Minibinder design against PTS sugar transporter subunit IIA

The target was PTS sugar transporter subunit IIA from a Cloacimonadota bacterium, possibly a single domain of the full protein. The site combined a helical face near its C-terminus with neighbouring strands, loops and part of another helix.

Target sequence: MKKSTKLYDKICNSVVKLNIRSKTKSGVLKELVSLLQMGPNAKDILLKTLIKREKMGSTGVGKGIAIPHARTLLVKEFELIIGLSRNGVTFDSFDGKPVYLFFLLIAPPQETSNSYLITLGKVAELAKGIAKDGRLFKVRQEKEFLEIIREIEEKSK

Starting minibinder, 66 residues: MSEEEEEEEEELEEELKILLQKLKKRANRNGNPEVREAYESIRDLFLEFFKDNPKGVVRFLYFLIQ

Predicted complex (target, then binder):
């Protein structure tokens, strides 16, 4: 019997940067793209795609979370990059509040594993479970970050 | 809220319903129950914030479905 997908497990297998330094939307996108393993020309193309997508409508979905995303031939499979800005970034989020936690989702145009939508759904569930005081957003250690994610996910079933 | 803002919000609400129905149909046809669960979680989050940011929610869903 196949086990249910857990966001905790996806994050454990991803690149996580807990000290995002940028204070602007485009700066954060550039910082996240810099963590991908691709050439500088590919990074430039992807960054421009993400900036253009953000101009069409913010990917800040409220509760301190943004989900910048693109489908691109620049990757062979679904990729996830996580960034944390403890001070927050003005991101035109749905609730008008700063974004602290960024999930960069990059997928090929015809991705068939459903990882893109499943991951988005898991992030939406995480958003429901985040405490109002935002303790997740203030962690300094990856171990603590992951433990809080696991706890929130276990409580929401 | 002005009459123009109420009319725009009503138009965005109708568009929201259309986009959510399209996403729901795709999720149901996919055959993977986790995709259907993802639809439900996405719907709930976006409905929570629709009144706060009707344009942002609708735009996100529009580009998600493309």
């Amino acid at each position: 019997m196949k086990k249910s997908t857990k966001l905790y497990d996806k994050i454990c297998n991803s690149v996580v940067k807990l000290n995002i330094r940028s204070k602007t939307k485009s700066g954060v996108l550039k910082e996240l793209v810099s963590l991908l393993q691709m050439g500088p020309n590919a990074k430039d193309i992807l960054l421009k795609t993400l900036i253009k997508r953000e101009k069409m409508g913010s990917t800040g979905v409220g509760k301190g979370i943004a989900i910048p995303h693109a489908r691109t031939l620049l990757v062979k499979e679904f990729e996830l990059i996580i960034g944390l800005s403890r001070n927050g970034v003005t991101f035109d989020s749905f609730d008008g509040k700063p974004v602290y936690l960024f999930f960069l989702l990059i997928a090929p145009p015809q991705e068939t594993s459903n990882s893109y939508l499943i991951t988005l759904g898991k992030v939406a569930e995480l958003a429901k479970g985040i405490a109002k005081d935002g303790r997740l957003f203030k962690v300094r250690q990856e171990k603590e970050f992951l433990e809080i994610i696991r706890e929130i996910e276990e409580k929401s079933k | 809220m002005s009459e123009e803002e109420e009319e725009e919000e009503e138009e965005l609400e109708e568009e929201l319903k259309i986009l959510l129905q399209k996403l729901k149909k795709r999720a149901n046809r996919n055959g993977n129950p986790e995709v259907r669960e993802a639809y439900e979680s996405i719907r709930d989050l976006f409905l929570e914030f629709f009144k706060d940011n009707p344009k942002g929610v609708v735009r996100f869903l529009y580009f998600l479905i493309q």

All structures and binding effects described here were inferred by computation, and none was observed experimentally.

In the starting model, binder helix 2 ran along the target helix bearing I118, G121, A124 and E125, then reached target V61, K63 and F94. Binder helix 3 set F60 among target T59, V61, H69, F94 and L120. This design was the first lead, and each candidate was made from the current lead and compared with it.

1. For the N53→Y/F60→W candidate, the predicted strength of binding shrank sharply. In the binder loop, Y53 kept the contact with target F94 and added D95. On helix 3, W60 retained most partners of F60 but lost target L120. The hydrogen bond from binder N30 to target N114 and the salt bridge from binder D44 to target K128 disappeared, and binder R26 came near the like-charged target R71. The larger rings may have shifted the binder, though neither mutation was tested alone. Both were dropped.

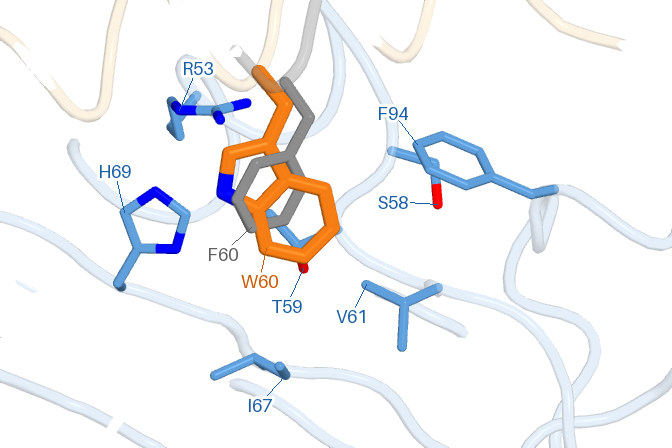
F60→W, with the old side chain in gray, the new one in orange and target residues, including T59, V61, H69 and F94, in blue. These views use one predicted model apiece and draw its polar contacts as dashes; only those that persist from model to model count as bonds in the text.

2. For S41→N, binding was expected to be on par with the current lead's. On binder helix 2, S41 lay against target G121 and E125 and hydrogen-bonded to the latter. Asparagine kept both neighbours without that bond. Binder D44 also lost its salt bridge, and binder E37 approached the similarly negative target E125. These exposed polar interactions apparently counted for little overall, and S41 was retained.

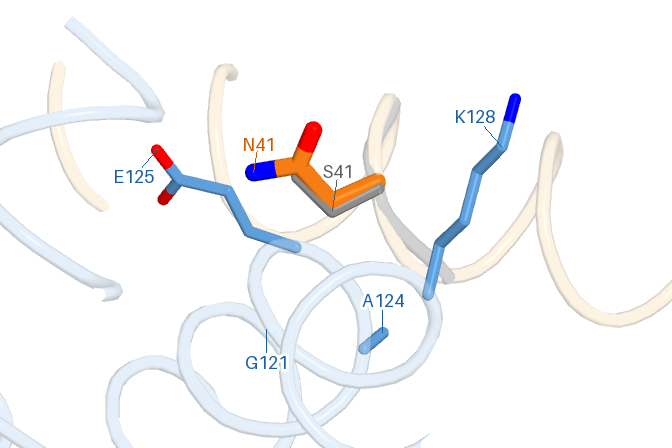
S41→N beside target G121, A124, E125 and K128.

3. Next came A38→L, which tended to worsen binding in the prediction. Binder A38, on helix 2, only grazed target L117, I118 and G121, whereas leucine pressed against I118, G121 and K122. Binder E34 gained a salt bridge to target K122 but left I118, and binder N30 and V35 both lost target N114. Glycine lets an opposing helix approach closely, so a bulky residue facing G121 plausibly disturbed the fit nearby. The lead was unchanged.

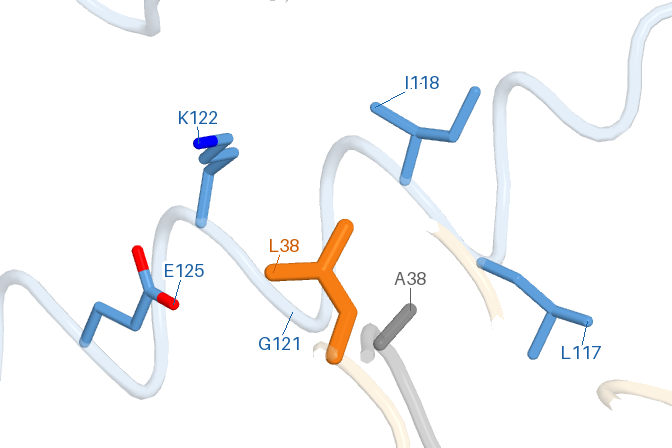
A38→L with target L117, I118, G121, K122 and E125.

4. With L45→F/D52→L, the computed strength of binding grew. Both positions lay on binder helix 2. F45 met the same target residues as leucine had (V61, K63, A124 and A127), and its broader ring may have covered this largely nonpolar patch more fully. Binder D52 had only brushed target F94, while L52 rested against D95, removing a negative charge near an acidic residue. Either mutation could have supplied the gain, which came despite the loss of the salt bridge from binder D44 to target K128. This candidate became the current lead.

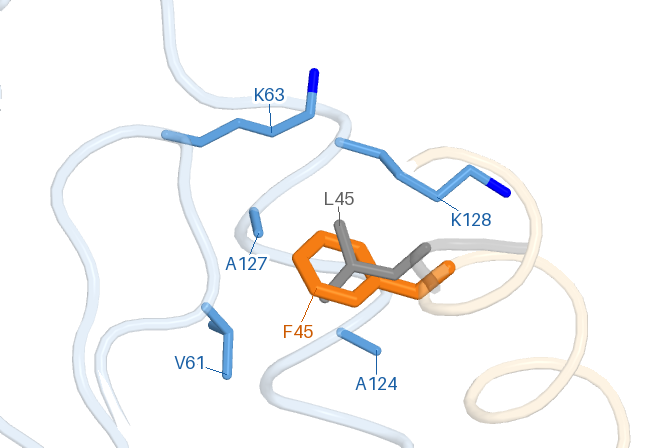
L45→F among target V61, K63, A124, A127 and K128.

5. For L52→K/F63→D, we expected binding comparable to the current lead's. Binder K52 made only glancing contact with target F94 and D95, giving up the leucine's firmer contact with D95. On helix 3, F63 had leaned on target R53 and M56; aspartate lost M56 but formed a salt bridge with R53. Binder L64 also picked up target L117. The charge pair may have offset the lost nonpolar contact. Neither mutation was carried forward.

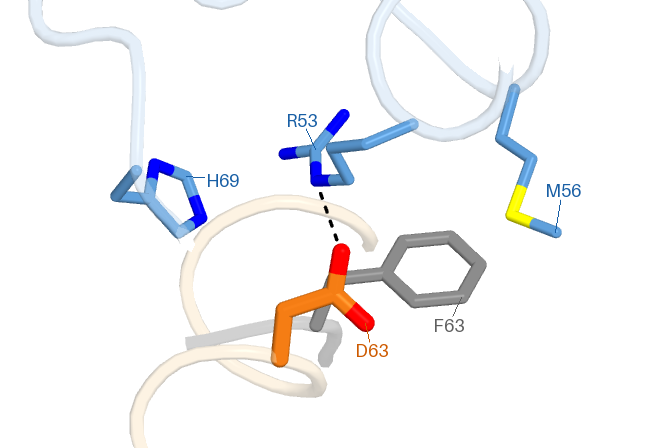
F63→D near target R53, M56 and H69.

6. We then considered N53→A/G56→I, which tended to weaken modelled binding. Binder A53 still touched target F94, as asparagine had. On helix 3, G56 had scarcely reached F94, whereas I56 contacted both it and target S58. Meanwhile, binder L52 lost target D95. A branched side chain may have crowded this spot, but its effect could not be separated from that of the loop mutation. The pair was set aside.

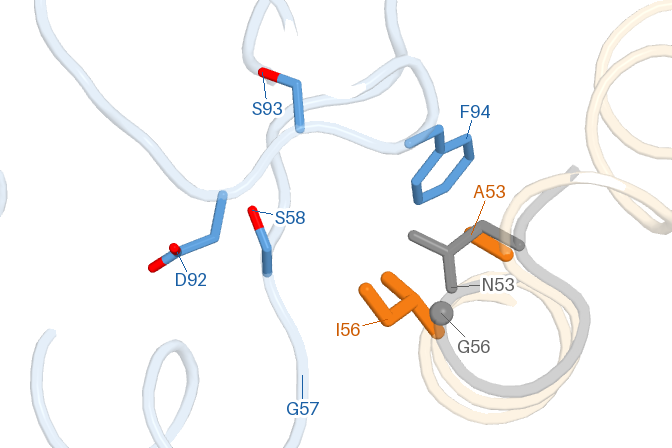
G56→I and N53→A with target G57, S58, D92, S93 and F94.

7. For E34→K/F60→L, the predicted strength of binding persisted. Binder E34, early in helix 2, had contacted target S4, T5 and I118 and hydrogen-bonded to T5, including its backbone; lysine kept only I118. Binder L60 reached only target T59, leaving much of the phenylalanine's pocket. Elsewhere, binder E48 gained a salt bridge to target K128 and binder R26 met target T112. Those gains may have compensated, but the contacts did not readily explain why so much loss was tolerated. The current lead stayed.

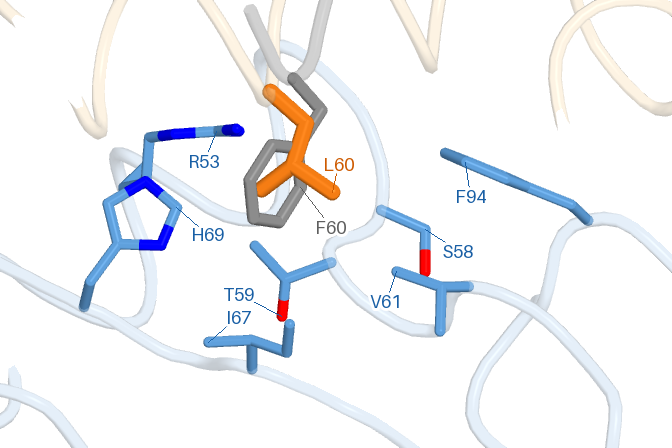
F60→L with target T59, V61, I67, H69 and F94.

8. For N30→D/N53→Q, binding was expected to roughly match the current lead's. Both mutations fell in binder loops. D30 lost the asparagine's hydrogen bond to target N114 and remained only marginally in touch with it. Q53 preserved the contact with target F94, while binder L52 parted from target D95. Neither lost interaction appeared essential, and the lead was kept.

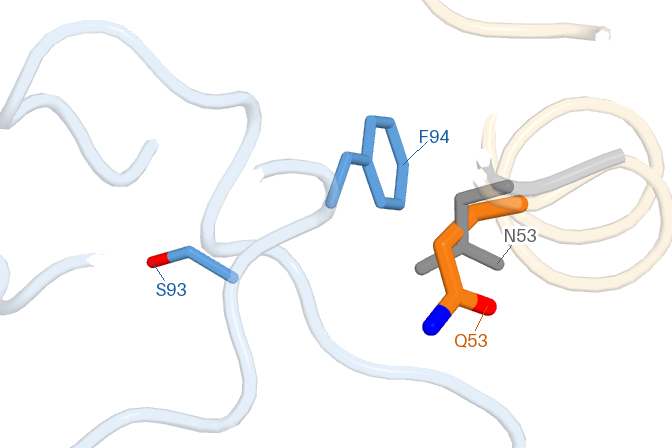
N53→Q beside target S93 and F94.

9. The next candidate was A38→L/E48→Q, which tended to reduce predicted binding. Binder L38 again replaced the alanine's light touch with contacts to target I118, G121 and K122, and this time binder S41 came away from G121. Farther along helix 2, Q48 could not maintain the glutamate's salt bridge to target K63. Since A38→L had been unfavourable alone, it was the likelier cause, although the lost charge may have contributed. Neither mutation was adopted.

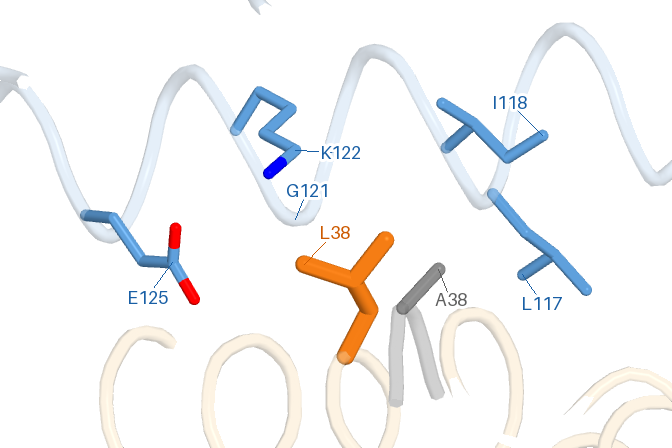
A38→L facing target I118, G121 and K122.

10. With L23→R/L52→V, the modelled strength of binding fell steeply. Binder L23, on helix 1, had made a hydrophobic contact with target L117, whereas arginine found no stable partner on the target. Binder A38 and I42 met L117 instead. The shorter V52 only skimmed target F94 and D95. Loosening the D95 contact had been tolerated in candidates 5 and 8, which pointed to the charge at position 23, though valine's low helix propensity could also have mattered. The candidate was discarded.

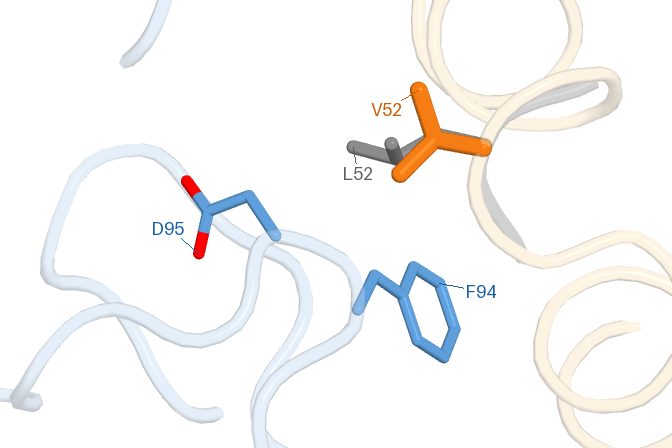
L52→V next to target F94 and D95.

11. For E34→W/A38→L, we expected binding to be much weaker than the current lead's. Binder W34 lay against target T5 and I118 but lost S4 and the hydrogen bonds to T5. Binder L38 once more pressed on target I118, G121 and K122, while binder V35 lost target N114 and I118, and binder S41 lost G121. Two enlarged side chains one turn apart probably held this stretch of helix 2 out of place. The current lead was retained.

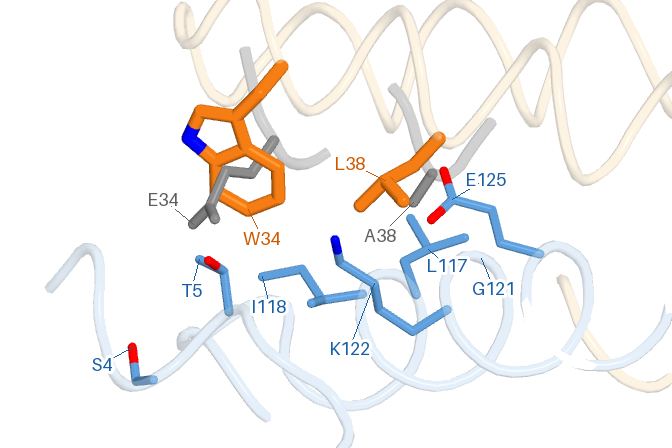
E34→W and A38→L with target S4, T5, I118, G121 and K122.

12. For F49→D, the computed strength of binding held about steady. On binder helix 2, F49 had spanned target G62, K63, F94 and D95. Aspartate kept only F94, and the salt bridge between binder E48 and target K63 also went. The ring evidently contributed less than its spread of contacts suggested. The mutation was not carried forward.

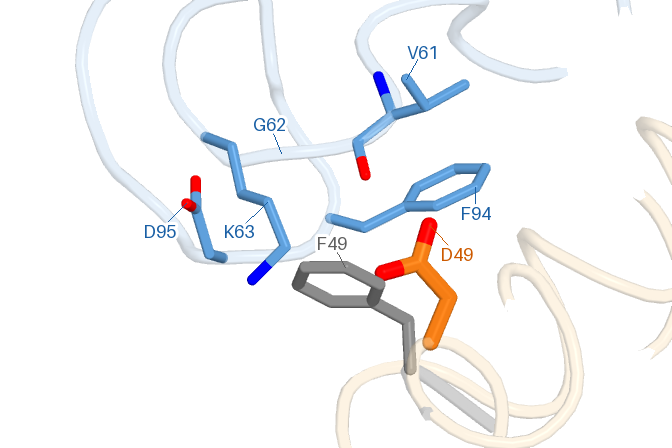
F49→D among target V61, G62, K63, F94 and D95.

13. We next considered E34→P/F46→Y, which was predicted to worsen binding greatly. Binder P34 stayed against target T5 and I118 without the glutamate's hydrogen bonds, and binder N30 lost its bond to target N114. On helix 2, Y46 contacted target V61 and F94 just as phenylalanine had. Candidate 7 had tolerated losing the T5 bonds, so that loss alone was an unlikely explanation. Proline may have altered the local backbone, or the tyrosine hydroxyl may have been costly to bury. Both mutations were dropped.

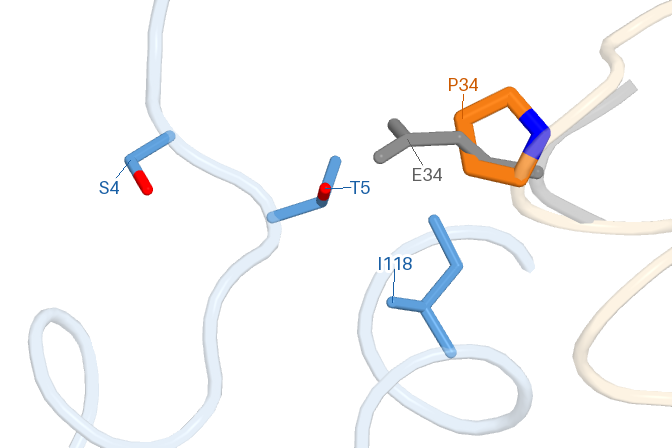
E34→P beside target S4, T5 and I118.

14. For F60→Y, expected binding was level with the current lead's. Binder Y60 kept target T59, V61 and H69, lost F94 and L120, and exchanged nonpolar contact with I67 for a hydrogen bond to its backbone. The satisfied hydroxyl may have roughly balanced the reduced hydrophobic contact. F60 remained in the lead.

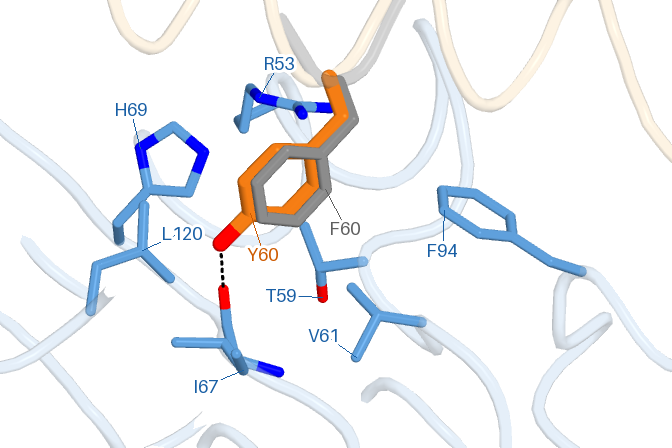
F60→Y with target T59, V61, I67, H69, F94 and L120.

15. Then came F49→Q, which tended to improve predicted binding. Binder Q49 gave up the ring's contacts with target G62, K63, F94 and D95 and instead hydrogen-bonded to the backbone of target V61. Binder E48 lost its salt bridge to target K63, as it had with F49→D. Since aspartate had brought no gain, the benefit plausibly came from the longer, neutral glutamine, whose amide could reach the backbone and donate a hydrogen bond. This candidate became the current lead.

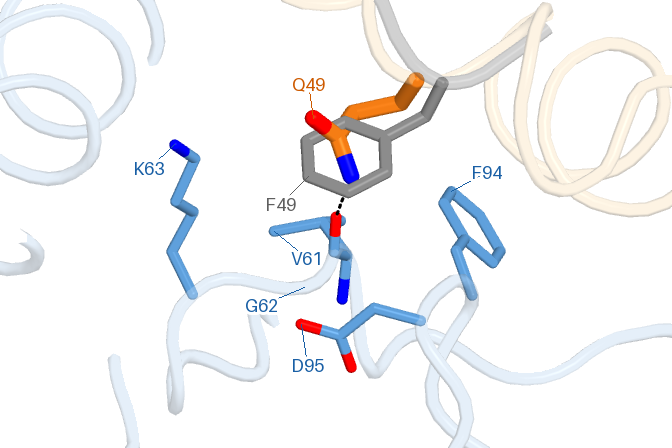
F49→Q among target V61, G62, K63, F94 and D95.

16. With N32→H/R59→Y, the modelled strength of binding persisted. Binder loop position 32 only grazed target N114 before and after the mutation, and position 59 on helix 3 stayed equally peripheral to target R53, M56 and G57. Neither side chain seemed engaged enough to matter, and the lead was unchanged.

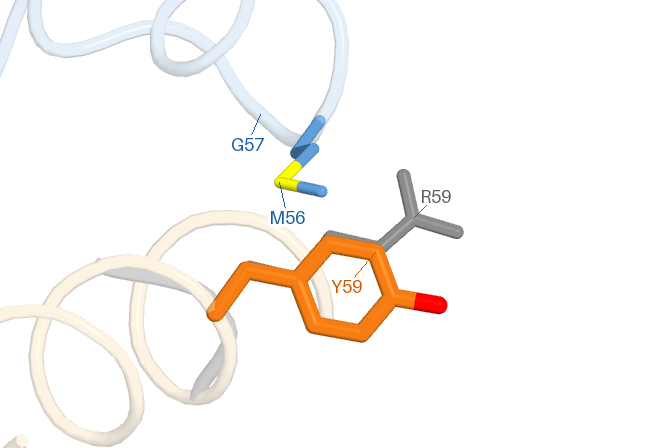
R59→Y near target M56 and G57.

The best design overall was candidate 15, carrying L45→F/F49→Q/D52→L. It was predicted to bind better than the starting design, and its interface was modelled with confidence.

Final sequence: MSEEEEEEEEELEEELKILLQKLKKRANRNGNPEVREAYESIRDFFLEQFKLNPKGVVRFLYFLIQ

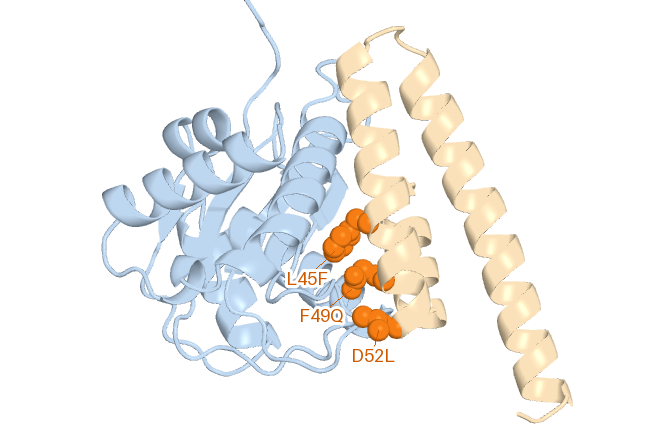
The final complex, with the target in pale blue, the binder in pale orange and the side chains from L45→F/F49→Q/D52→L as orange spheres.

For this target, the predictions favoured a largely nonpolar binder face with a well-placed polar contact. On helix 2, I42 covered target L120 and G121, F45 covered V61, A124 and A127, and F46 joined V61 to F94. Binder F45 and L52 were favoured as a pair, while the only gain traced to a single mutation came from Q49, a neutral amide bonded to the target V61 backbone. Binder F60 filled the pocket by target T59, V61 and H69, where tyrosine was also tolerated, as was leucine alongside E34→K. Hydrophobic L23, against target L117, appeared worth keeping. The polar contacts of binder N30, E34 and S41 and the ring at position 63 seemed more replaceable.

The clearest predicted preference was for keeping binder position 38 small opposite target G121, since every candidate with leucine there fared worse. The predictions also argued against N53→Y/F60→W, N53→A/G56→I, L23→R/L52→V and E34→P/F46→Y. Although those pairs left the individual causes unresolved, they suggested avoiding extra bulk where the fit was already close, charged or polar groups at the hydrophobic positions 23 and 46, and proline at position 34.